Designing an antibody against a macrophage migration inhibitory factor-like protein

The target, a macrophage migration inhibitory factor-like protein from Pentapetalae, had this sequence: MPCLNISTNVSLEGVDTSSILSEATSTVAKIIGKPESYVMIVLKGSVPISFGGTEQPAAYGELVSIGGLNPDVNKKLSASIATILESKLKVPKSRYFLKFYDAKASDLTS

The starting binder was an antibody Fv: VH: EVQLQQSGPELVKPGASVKISCKASGYTFTRFNMNWVKQSHGKNLEWIGLIRPYDDKTRYNQKFKGKATLTVDKSSRTAYMELLSLTSEDSAVYYCARESQLLPVLAVWGAGTTVTVSS VL: DIQMTQTTSSLSASLGDRVTISCRASQDIRDYLHWYQQKPDGTVNLLIFYSDELNSGVPSRFSGSGSGTDYSLTISNLEQEDIATYFCQQWLGDSATFGGGTKLEIK

Backbone model:
Amino acid sequence: MPCLNISTNVSLEGVDTSSILSEATSTVAKIIGKPESYVMIVLKGSVPISFGGTEQPAAYGELVSIGGLNPDVNKKLSASIATILESKLKVPKSRYFLKFYDAKASDLTS
Amino acid sequence: EVQLQQSGPELVKPGASVKISCKASGYTFTRFNMNWVKQSHGKNLEWIGLIRPYDDKTRYNQKFKGKATLTVDKSSRTAYMELLSLTSEDSAVYYCARESQLLPVLAVWGAGTTVTVSS
Amino acid sequence: DIQMTQTTSSLSASLGDRVTISCRASQDIRDYLHWYQQKPDGTVNLLIFYSDELNSGVPSRFSGSGSGTDYSLTISNLEQEDIATYFCQQWLGDSATFGGGTKLEIK
Repeated sequence: MPCLNISTNVSLEGVDTSSILSEATSTVAKIIGKPESYVMIVLKGSVPISFGGTEQPAAYGELVSIGGLNPDVNKKLSASIATILESKLKVPKSRYFLKFYDAKASDLTS
Repeated sequence: EVQLQQSGPELVKPGASVKISCKASGYTFTRFNMNWVKQSHGKNLEWIGLIRPYDDKTRYNQKFKGKATLTVDKSSRTAYMELLSLTSEDSAVYYCARESQLLPVLAVWGAGTTVTVSS
Repeated sequence: DIQMTQTTSSLSASLGDRVTISCRASQDIRDYLHWYQQKPDGTVNLLIFYSDELNSGVPSRFSGSGSGTDYSLTISNLEQEDIATYFCQQWLGDSATFGGGTKLEIK
């Protein structure tokens, strides 16, 4: 179980969200080392976001995983997701960050 | 209360095929991947592959492509494995094993089905 | 393919002993290492997942450790019911590989 939850103030209207979800799924699975079937991607657009006092394009992400996280993995994940958001949603890399949560299996239920 | 009930022992001839079953109970069948594992000579475990009952997607160990075919019947909550062109090397105990929902681990195992290939 | 090696195929120990079973991967498996117990009657149970996480209902005398390529299962205070064969398994990515197993006997 990795779950990536992304909020952005960019509108998803007219955006190929299936492409974003698919690329994010593949990226998270490959970098964390888990099958895609255990990866969840949540993408929320048009969320009010202020960062540094402006409402220019921005994004905030949270990634929860039952294991598979360390500083090197986290750095690769952050960089790869930033590239997807910049190319697909035009969110500058300087206005995005990702927080990581290493969870125990007992902390999650289905 | 989660249980995987496997079909009984099979005695088959070389060149034949066999289809063994794994009936699931005590959980929502379509939420969990089903795996198959071969145990040779009472010792060596080999992962054969898995099937996602939700959409019938499969993934096989390359060694077992062409040898094993995995299917499910959602209405009976039963997973099947068919083994083709049997040889003596296919004589083994075959387990079905359900994954955890959140982790790629084999959390629940069936009791095994003995397949004996003999002339 | 990632190969898993359990160099000790059989191990004898006395009741109350502390035993350690080793498992080595042919490459870094990033703690995606699980331990299974197969009882003499064929029953298979998940003991440890993700290198050191104890599965629910498993006695606390079982523990796992290791990282990278080298992993261990430890049984403290060995009991009669611990007679079994122990298998490690890696599941890094999309496929799984088992070790050859270590049969634990009491004597």

The site comprised target Ile31, Ile32, Ser37, Tyr38, Val73 and Ala105 in helices, with Met1, Gly33 to Pro35, Ile66 to Gly68, Lys104, Leu108 and Ser110 in loops. Antibody residues, numbered sequentially along each chain, are marked heavy-chain or light-chain; unmarked contact partners belong to the target. Every structure and every gain, loss or tie described here was computed rather than measured. Each trial mutated the best design so far, called the parent.

Trial 1 put proline in place of heavy-chain Asn33 (CDR-H1) and phenylalanine in place of light-chain Leu92 (CDR-L3). This binder was predicted to bind far less avidly than the parent. The asparagine had grazed Ser37 and the leucine had packed against Gly33, but the variant could not be placed reliably. Proline's rigidity or phenylalanine's bulk might have been responsible.

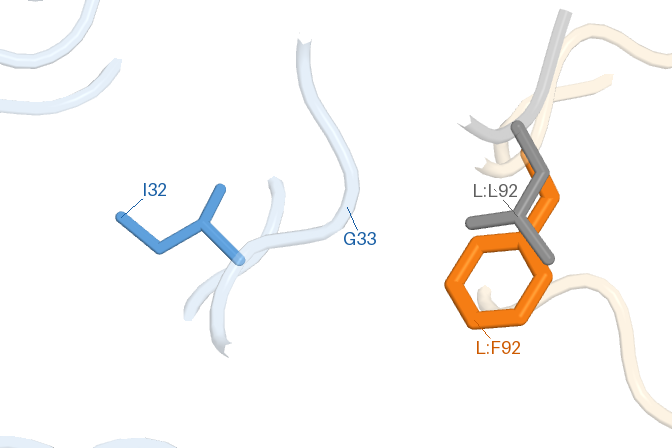
Phenylalanine in place of light-chain Leu92 near Ile32 and Gly33, with the old side chain gray, the new one orange and target residues blue. Dashes in these pictures mark polar contacts in a single prediction; a bond that most other predictions lack is treated as absent in the text.

Trial 2 put isoleucine in place of heavy-chain Arg31 (CDR-H1) and phenylalanine in place of light-chain Tyr50 (CDR-L2). The modelled complex was less stable. The arginine had only brushed Ser110, whereas the tyrosine had lain against Gly67 and hydrogen-bonded to the Gly68 backbone. Phenylalanine lacks the tyrosine hydroxyl, but with an uncertain pose and paired mutations, the cause stayed open.

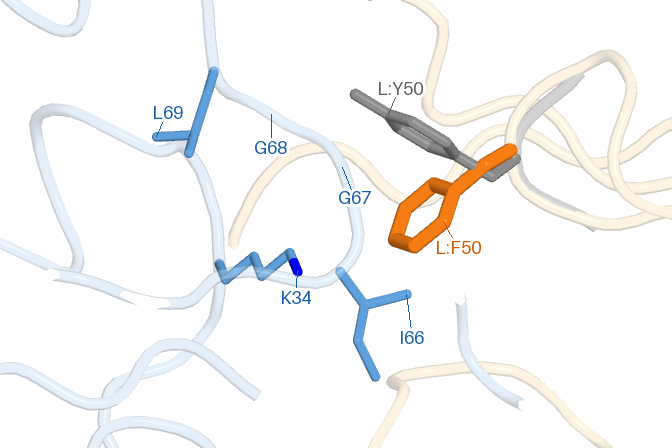
Phenylalanine in place of light-chain Tyr50 beside Ile66, Gly67 and Gly68.

Trial 3 put leucine in place of heavy-chain Asn33 and asparagine in place of light-chain Asp94 (CDR-L3). Predicted binding was on par with the parent's. The leucine skimmed Tyr38 as well as Ser37, and the new asparagine, like the aspartate, scarcely reached Pro35. Heavy-chain Gln101 lost its packing against Ser110. Marginal contacts had replaced marginal contacts, and the parent was retained.

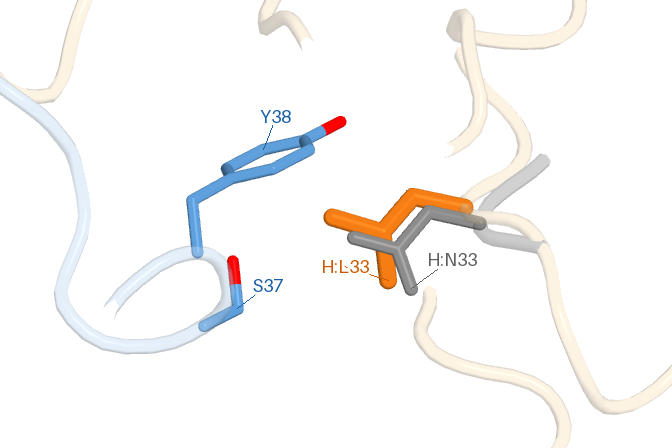
Leucine in place of heavy-chain Asn33 near Ser37 and Tyr38.

Trial 4 put methionine in place of heavy-chain Leu103 (CDR-H3), arginine in place of light-chain Asp31 (CDR-L1) and tyrosine in place of light-chain Trp91 (CDR-L3). The binder was expected to bind about as avidly as the parent, which was kept. Methionine preserved leucine's packing on Ile66 and its backbone hydrogen bond to Tyr38. Neither aspartate nor arginine engaged the target steadily. Tryptophan had grazed Gly33 and Pro35, tyrosine grazed only Gly33, and light-chain Leu92 stopped packing there.

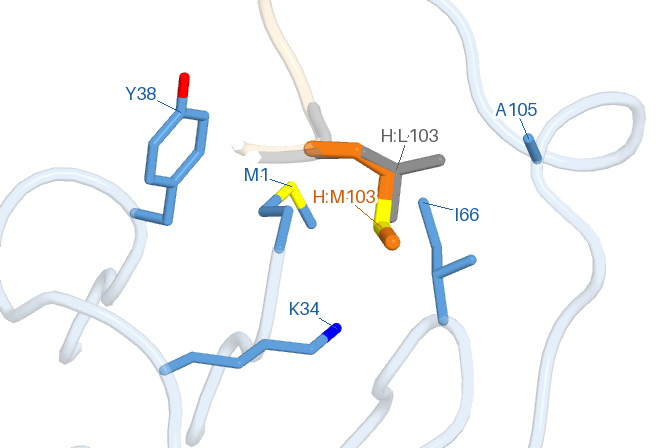
Methionine in place of heavy-chain Leu103 among Lys34, Tyr38, Ile66 and Ala105.

Trial 5 put tyrosine in place of light-chain Trp91 and isoleucine in place of light-chain Ala96 (CDR-L3). The computed complex was more stable, and this design became the parent. Tyrosine now packed against Pro35, a favorable pairing of an aromatic face with a proline ring, and heavy-chain Asn33 gained a hydrogen bond to Ser37. Neither alanine nor isoleucine held a target contact. Because tyrosine had not packed this way in trial 4, isoleucine may have helped position it, although neither mutation was tested alone.

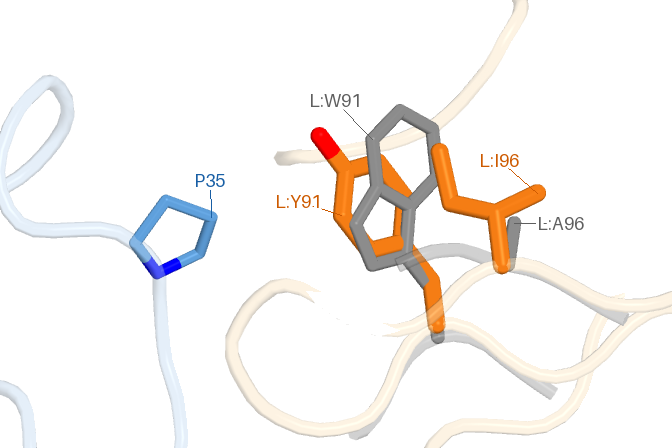
Tyrosine in place of light-chain Trp91 and isoleucine in place of light-chain Ala96, with Pro35.

Trial 6 put glycine in place of heavy-chain Arg31. The variant was predicted to show weaker binding than the parent. Beyond the arginine's faint touch on Ser110, it lost the bond from heavy-chain Asn33 to Ser37 and the packing of light-chain Tyr91 on Pro35. The arginine may therefore have supported the interface indirectly.

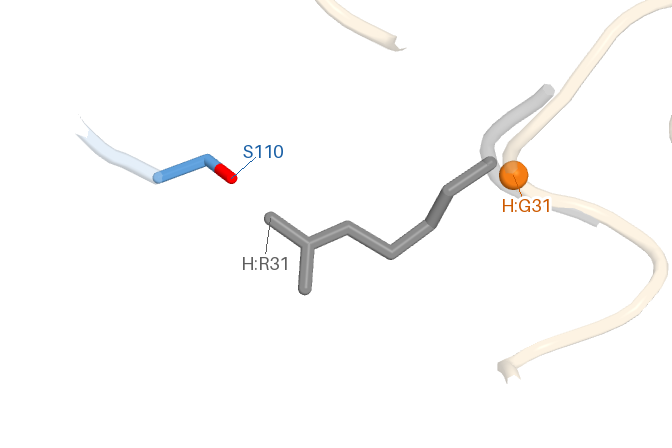
Glycine in place of heavy-chain Arg31 near Ser110.

Trial 7 put valine in place of light-chain Arg30 (CDR-L1) and arginine in place of light-chain Glu53 (CDR-L2). The binder was expected to bind much less avidly. In the parent, the arginine had hydrogen-bonded to the backbone of Ile31 and Ile32, and the glutamate had formed a salt bridge with Lys104. Valine cannot donate side-chain hydrogen bonds, and the new arginine could have repelled the lysine. No dependable pose emerged to check either explanation.

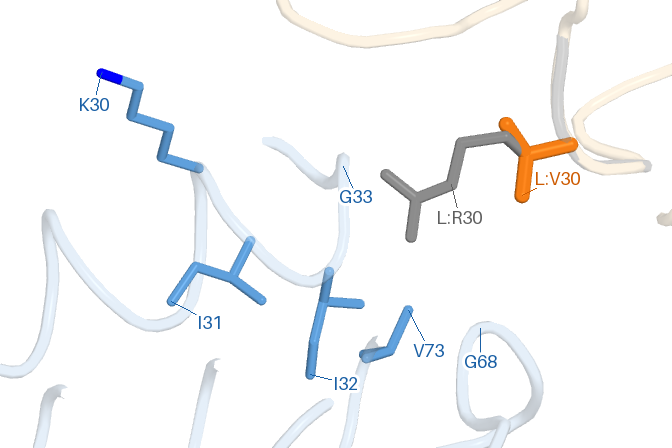
Valine in place of light-chain Arg30, laid onto the parent's pose near Ile31 and Ile32.

Trial 8 put asparagine in place of light-chain Tyr50 and glycine in place of light-chain Tyr91. The predicted complex was less stable. Asparagine traded packing on Gly67 for a hydrogen bond to the Ile66 backbone, while glycine gave up Pro35 and merely brushed Gly33. Heavy-chain Asn33 lost its bond to Ser37, and light-chain Tyr32 its packing on Ile32. The new bond apparently did not compensate for the missing rings.

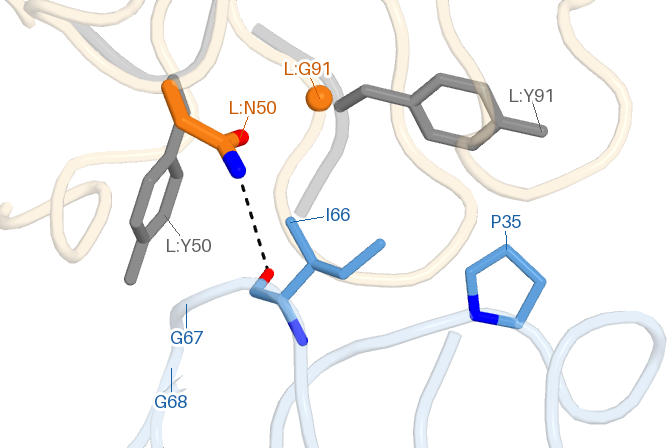
Asparagine in place of light-chain Tyr50 and glycine in place of light-chain Tyr91, with Pro35 and Ile66 to Gly68.

Trial 9 put methionine in place of heavy-chain Leu103, this time alone. The variant was predicted to show stronger binding and became the parent. Methionine kept the Tyr38 backbone bond and Ile66 packing, and also reached Ala105. Its longer, flexible side chain probably suited this hydrophobic patch, a benefit not evident alongside the other mutations of trial 4.

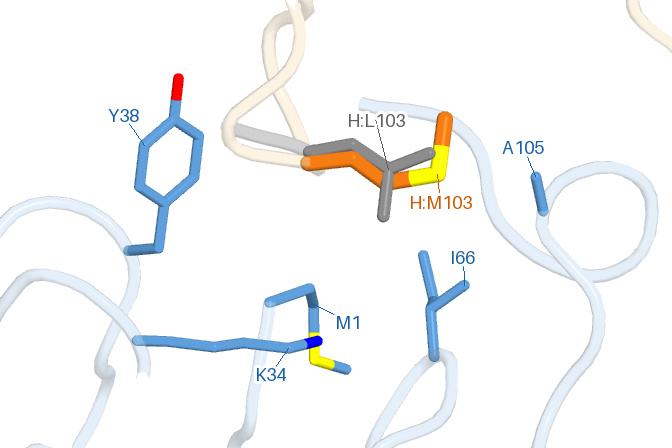
Methionine in place of heavy-chain Leu103, with Tyr38, Ile66 and Ala105.

Trial 10 put glycine in place of heavy-chain Ser100 and phenylalanine in place of heavy-chain Leu106 (both CDR-H3), with arginine in place of light-chain Asp31. The binder was expected to bind more avidly, and these mutations were carried forward. Glycine kept serine's backbone bond to Tyr38, and the other positions made no steady target contact before or after. Light-chain Tyr50 recovered its bond to the Gly68 backbone but left Ile66, while light-chain Tyr32 ceased packing on Gly68 and heavy-chain Met103 on Ala105. These mixed changes did not clearly explain the gain or credit any single mutation.

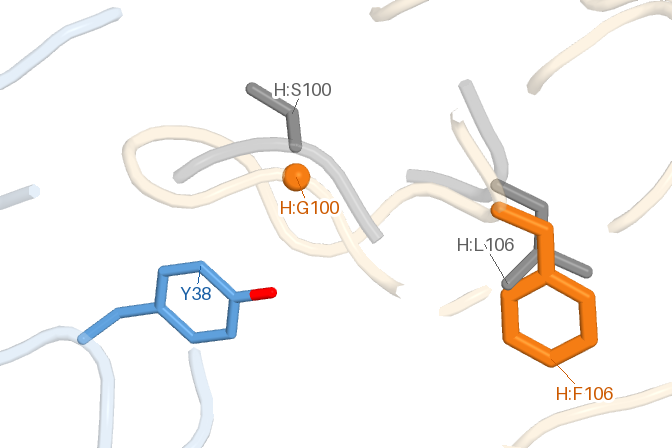
Glycine in place of heavy-chain Ser100 and phenylalanine in place of heavy-chain Leu106, with Tyr38.

Trial 11 put alanine in place of light-chain Tyr32 (CDR-L1). The modelled complex was less stable. Tyrosine had hydrogen-bonded to the Ile32 backbone and covered Gly33 and Lys34; alanine did neither, and the antibody shifted. New contacts formed with Gly68, Asn70 and Ala105, but CDR-H3 lost packing on Ile66, Leu108 and Ser110. The tyrosine thus appeared to help fix the antibody's orientation.

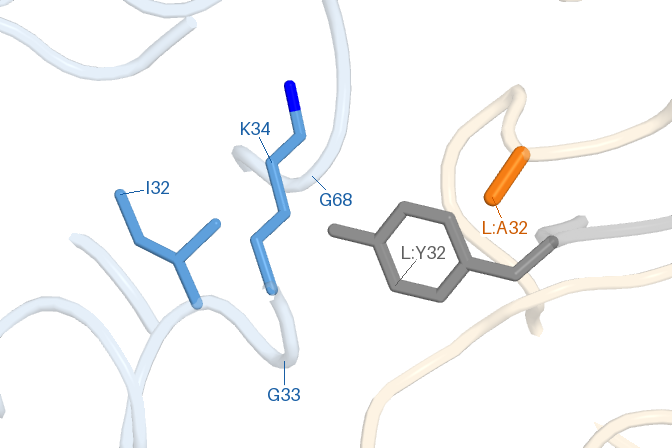
Alanine in place of light-chain Tyr32 beside Ile32, Gly33 and Lys34.

Trial 12 put phenylalanine in place of heavy-chain Leu102 (CDR-H3). Computed binding was comparable to that of the parent, which was retained. Phenylalanine kept leucine's backbone bond to Met1 and its packing on Met1, Ile66 and Leu108, and added Thr109. Heavy-chain Met103 and Pro104 gained packing on Lys34, but the methionine lost its Tyr38 bond and heavy-chain Gln101 its Ser110 packing. Gains and losses seemingly cancelled.

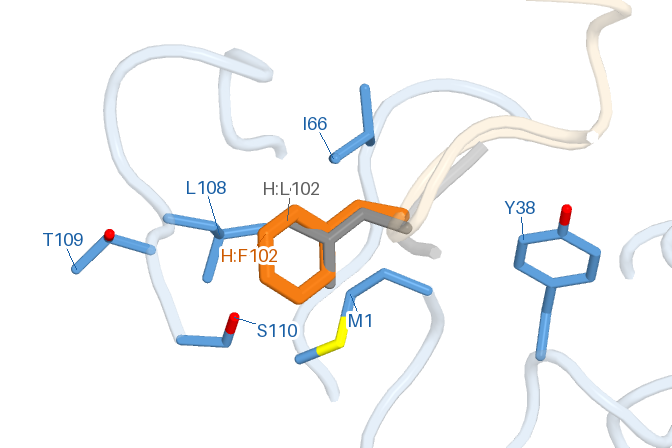
Phenylalanine in place of heavy-chain Leu102 among Met1, Ile66, Leu108 and Thr109.

Trial 13 put tyrosine in place of light-chain Arg30. The binder was predicted to bind far less avidly. The bonds to the Ile31 and Ile32 backbone vanished, and tyrosine found no lasting contact. Backbone carbonyls at a helix end suit a long, positively charged hydrogen-bond donor, a role that tyrosine apparently could not fill.

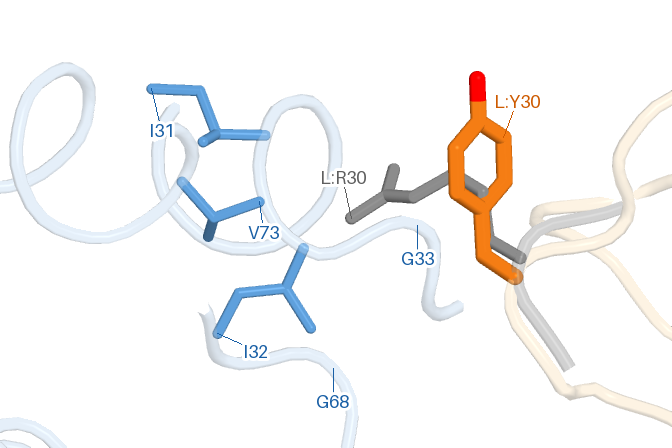
Tyrosine in place of light-chain Arg30 near Ile31 and Ile32.

Trial 14 put glutamine in place of light-chain Tyr91. The computed complex was much less stable. Packing on Pro35 dwindled to glancing contact with Gly33 and Pro35, suggesting that a flexible polar side chain was a poor substitute for the ring.

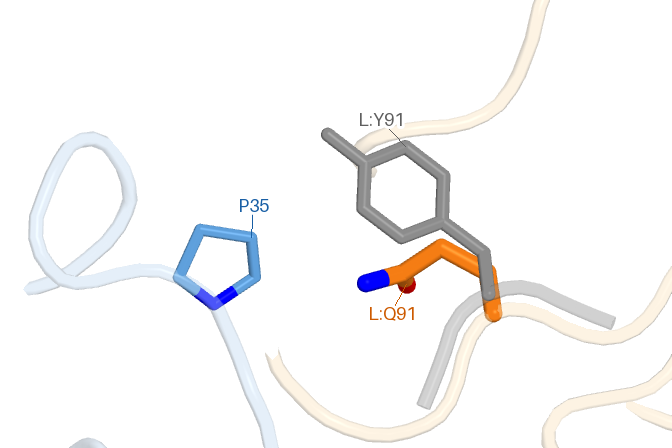
Glutamine in place of light-chain Tyr91 beside Pro35.

Trial 15 put isoleucine in place of heavy-chain Val105 (CDR-H3), threonine in place of light-chain Arg30 and isoleucine in place of light-chain Tyr50. The variant was expected to show much weaker binding. The heavy-chain position had no stable contact either way. Threonine lost the bonds to Ile31 and Ile32, and the light-chain isoleucine packed on Ile66 instead of engaging Gly67 and Gly68, although light-chain Tyr32 gained packing on Gly68. Given trial 13, losing the arginine could have sufficed.

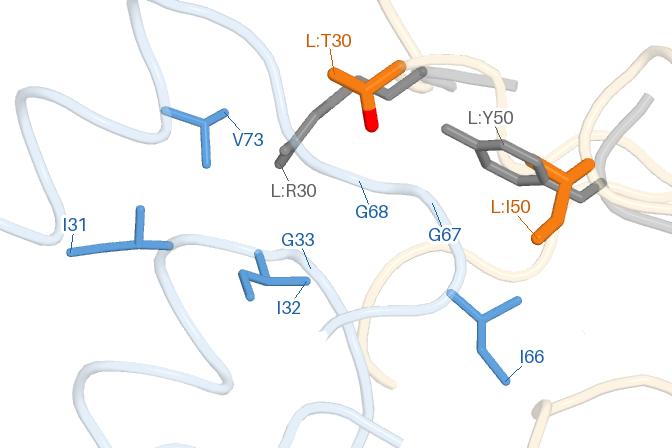
Threonine in place of light-chain Arg30 and isoleucine in place of light-chain Tyr50, with Ile31, Ile32 and Ile66 to Gly68.

Trial 16 put threonine in place of light-chain Tyr91. The binder was predicted to bind much less avidly. The short side chain left Pro35 and only grazed Gly33. Together with glycine and glutamine, it pointed to a preference for an aromatic ring here.

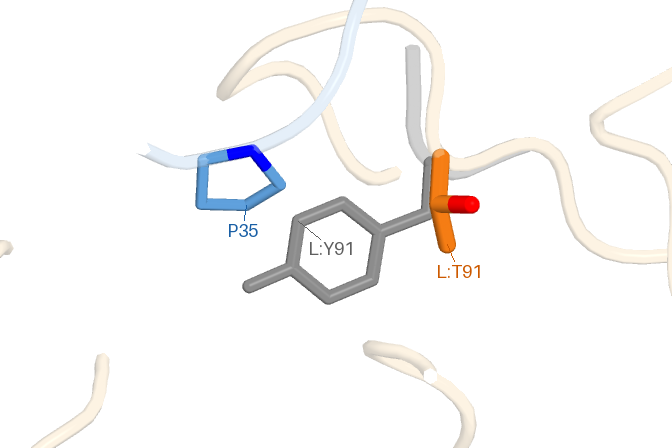
Threonine in place of light-chain Tyr91 near Pro35.

Trial 17 put glutamate in place of heavy-chain Gln101 (CDR-H3) and aspartate in place of heavy-chain Met103. The modelled complex was far less stable. Glutamate kept glutamine's hydrogen bond and packing with Ser110. Aspartate formed a salt bridge with Lys34 but surrendered the Ile66 packing and Tyr38 bond. Light-chain Tyr91 also lost Pro35, while light-chain Tyr32 gained Gly68. Charge in a hydrophobic patch was the likelier cause, though the glutamate could have contributed.

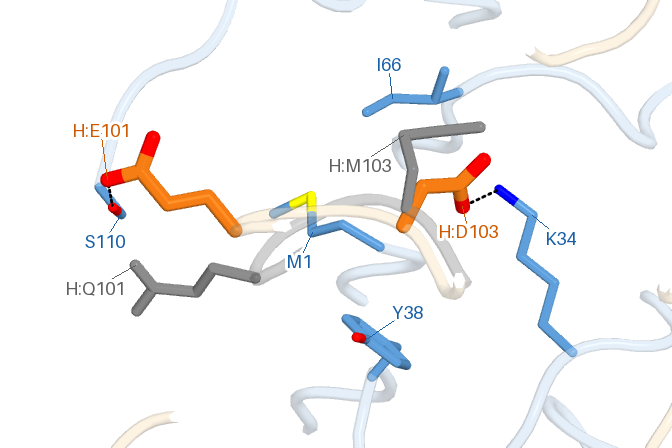
Aspartate in place of heavy-chain Met103 and glutamate in place of heavy-chain Gln101, with Lys34, Tyr38, Ile66 and Ser110.

Trial 18 put lysine in place of light-chain Tyr50 and tryptophan in place of light-chain Gly93 (CDR-L3). Much weaker binding was predicted. Lysine lost the Gly68 bond and hardly reached Ile66 and Gly67. Tryptophan kept glycine's backbone bond to Gly33 and added packing on Ala29, Lys30 and Gly33. Either the missing tyrosine or strain from replacing glycine may have outweighed those additions.

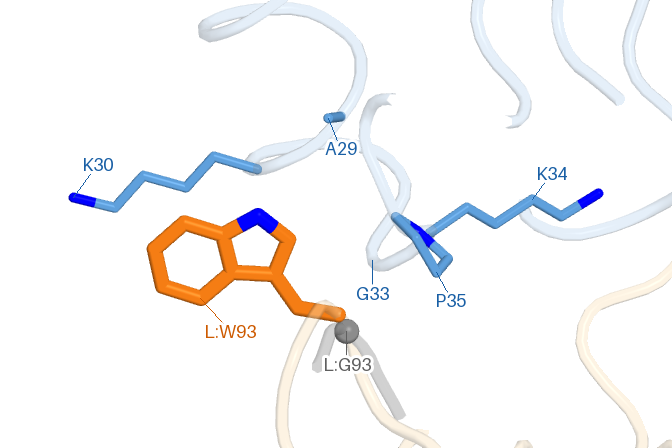
Tryptophan in place of light-chain Gly93 beside Ala29, Lys30 and Gly33.

The best design overall came from trial 10. It carried heavy-chain Gly100, Met103 and Phe106 with light-chain Arg31, Tyr91 and Ile96, had a confidently modelled interface, and was predicted to bind far more strongly than the starting antibody.

Its sequence was: VH: EVQLQQSGPELVKPGASVKISCKASGYTFTRFNMNWVKQSHGKNLEWIGLIRPYDDKTRYNQKFKGKATLTVDKSSRTAYMELLSLTSEDSAVYYCAREGQLMPVFAVWGAGTTVTVSS VL: DIQMTQTTSSLSASLGDRVTISCRASQDIRRYLHWYQQKPDGTVNLLIFYSDELNSGVPSRFSGSGSGTDYSLTISNLEQEDIATYFCQQYLGDSITFGGGTKLEIK

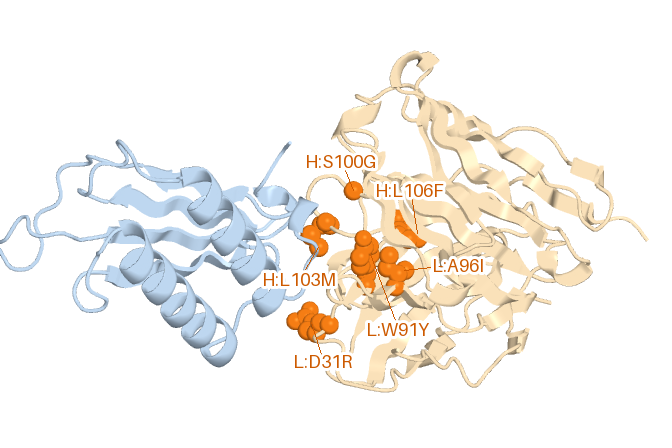
The whole final complex, with the target pale blue, the binder pale orange and side chains that differ from the start as orange spheres.

Against this target, the predictions favored a long hydrogen-bond donor, light-chain Arg30, at the backbone of Ile31 and Ile32, with light-chain Tyr32 over Gly33 and Lys34 and light-chain Tyr91 against Pro35. Light-chain Tyr50 at Gly67 and Gly68 also seemed worth keeping, though it was never mutated alone. CDR-H3 needed hydrophobic side chains around Met1, Ile66 and Leu108: leucine or phenylalanine at heavy-chain position 102, and preferably methionine at 103. Hydrogen bonds to Gly33, Ser37, Tyr38 and Ser110 and the salt bridge from light-chain Glu53 to Lys104 completed the polar framework of the interface. The predictions argued against replacing light-chain Arg30, stripping the rings from these tyrosines, putting glycine in place of heavy-chain Arg31, and adding negative charge to the tip of CDR-H3, even where it made a new salt bridge.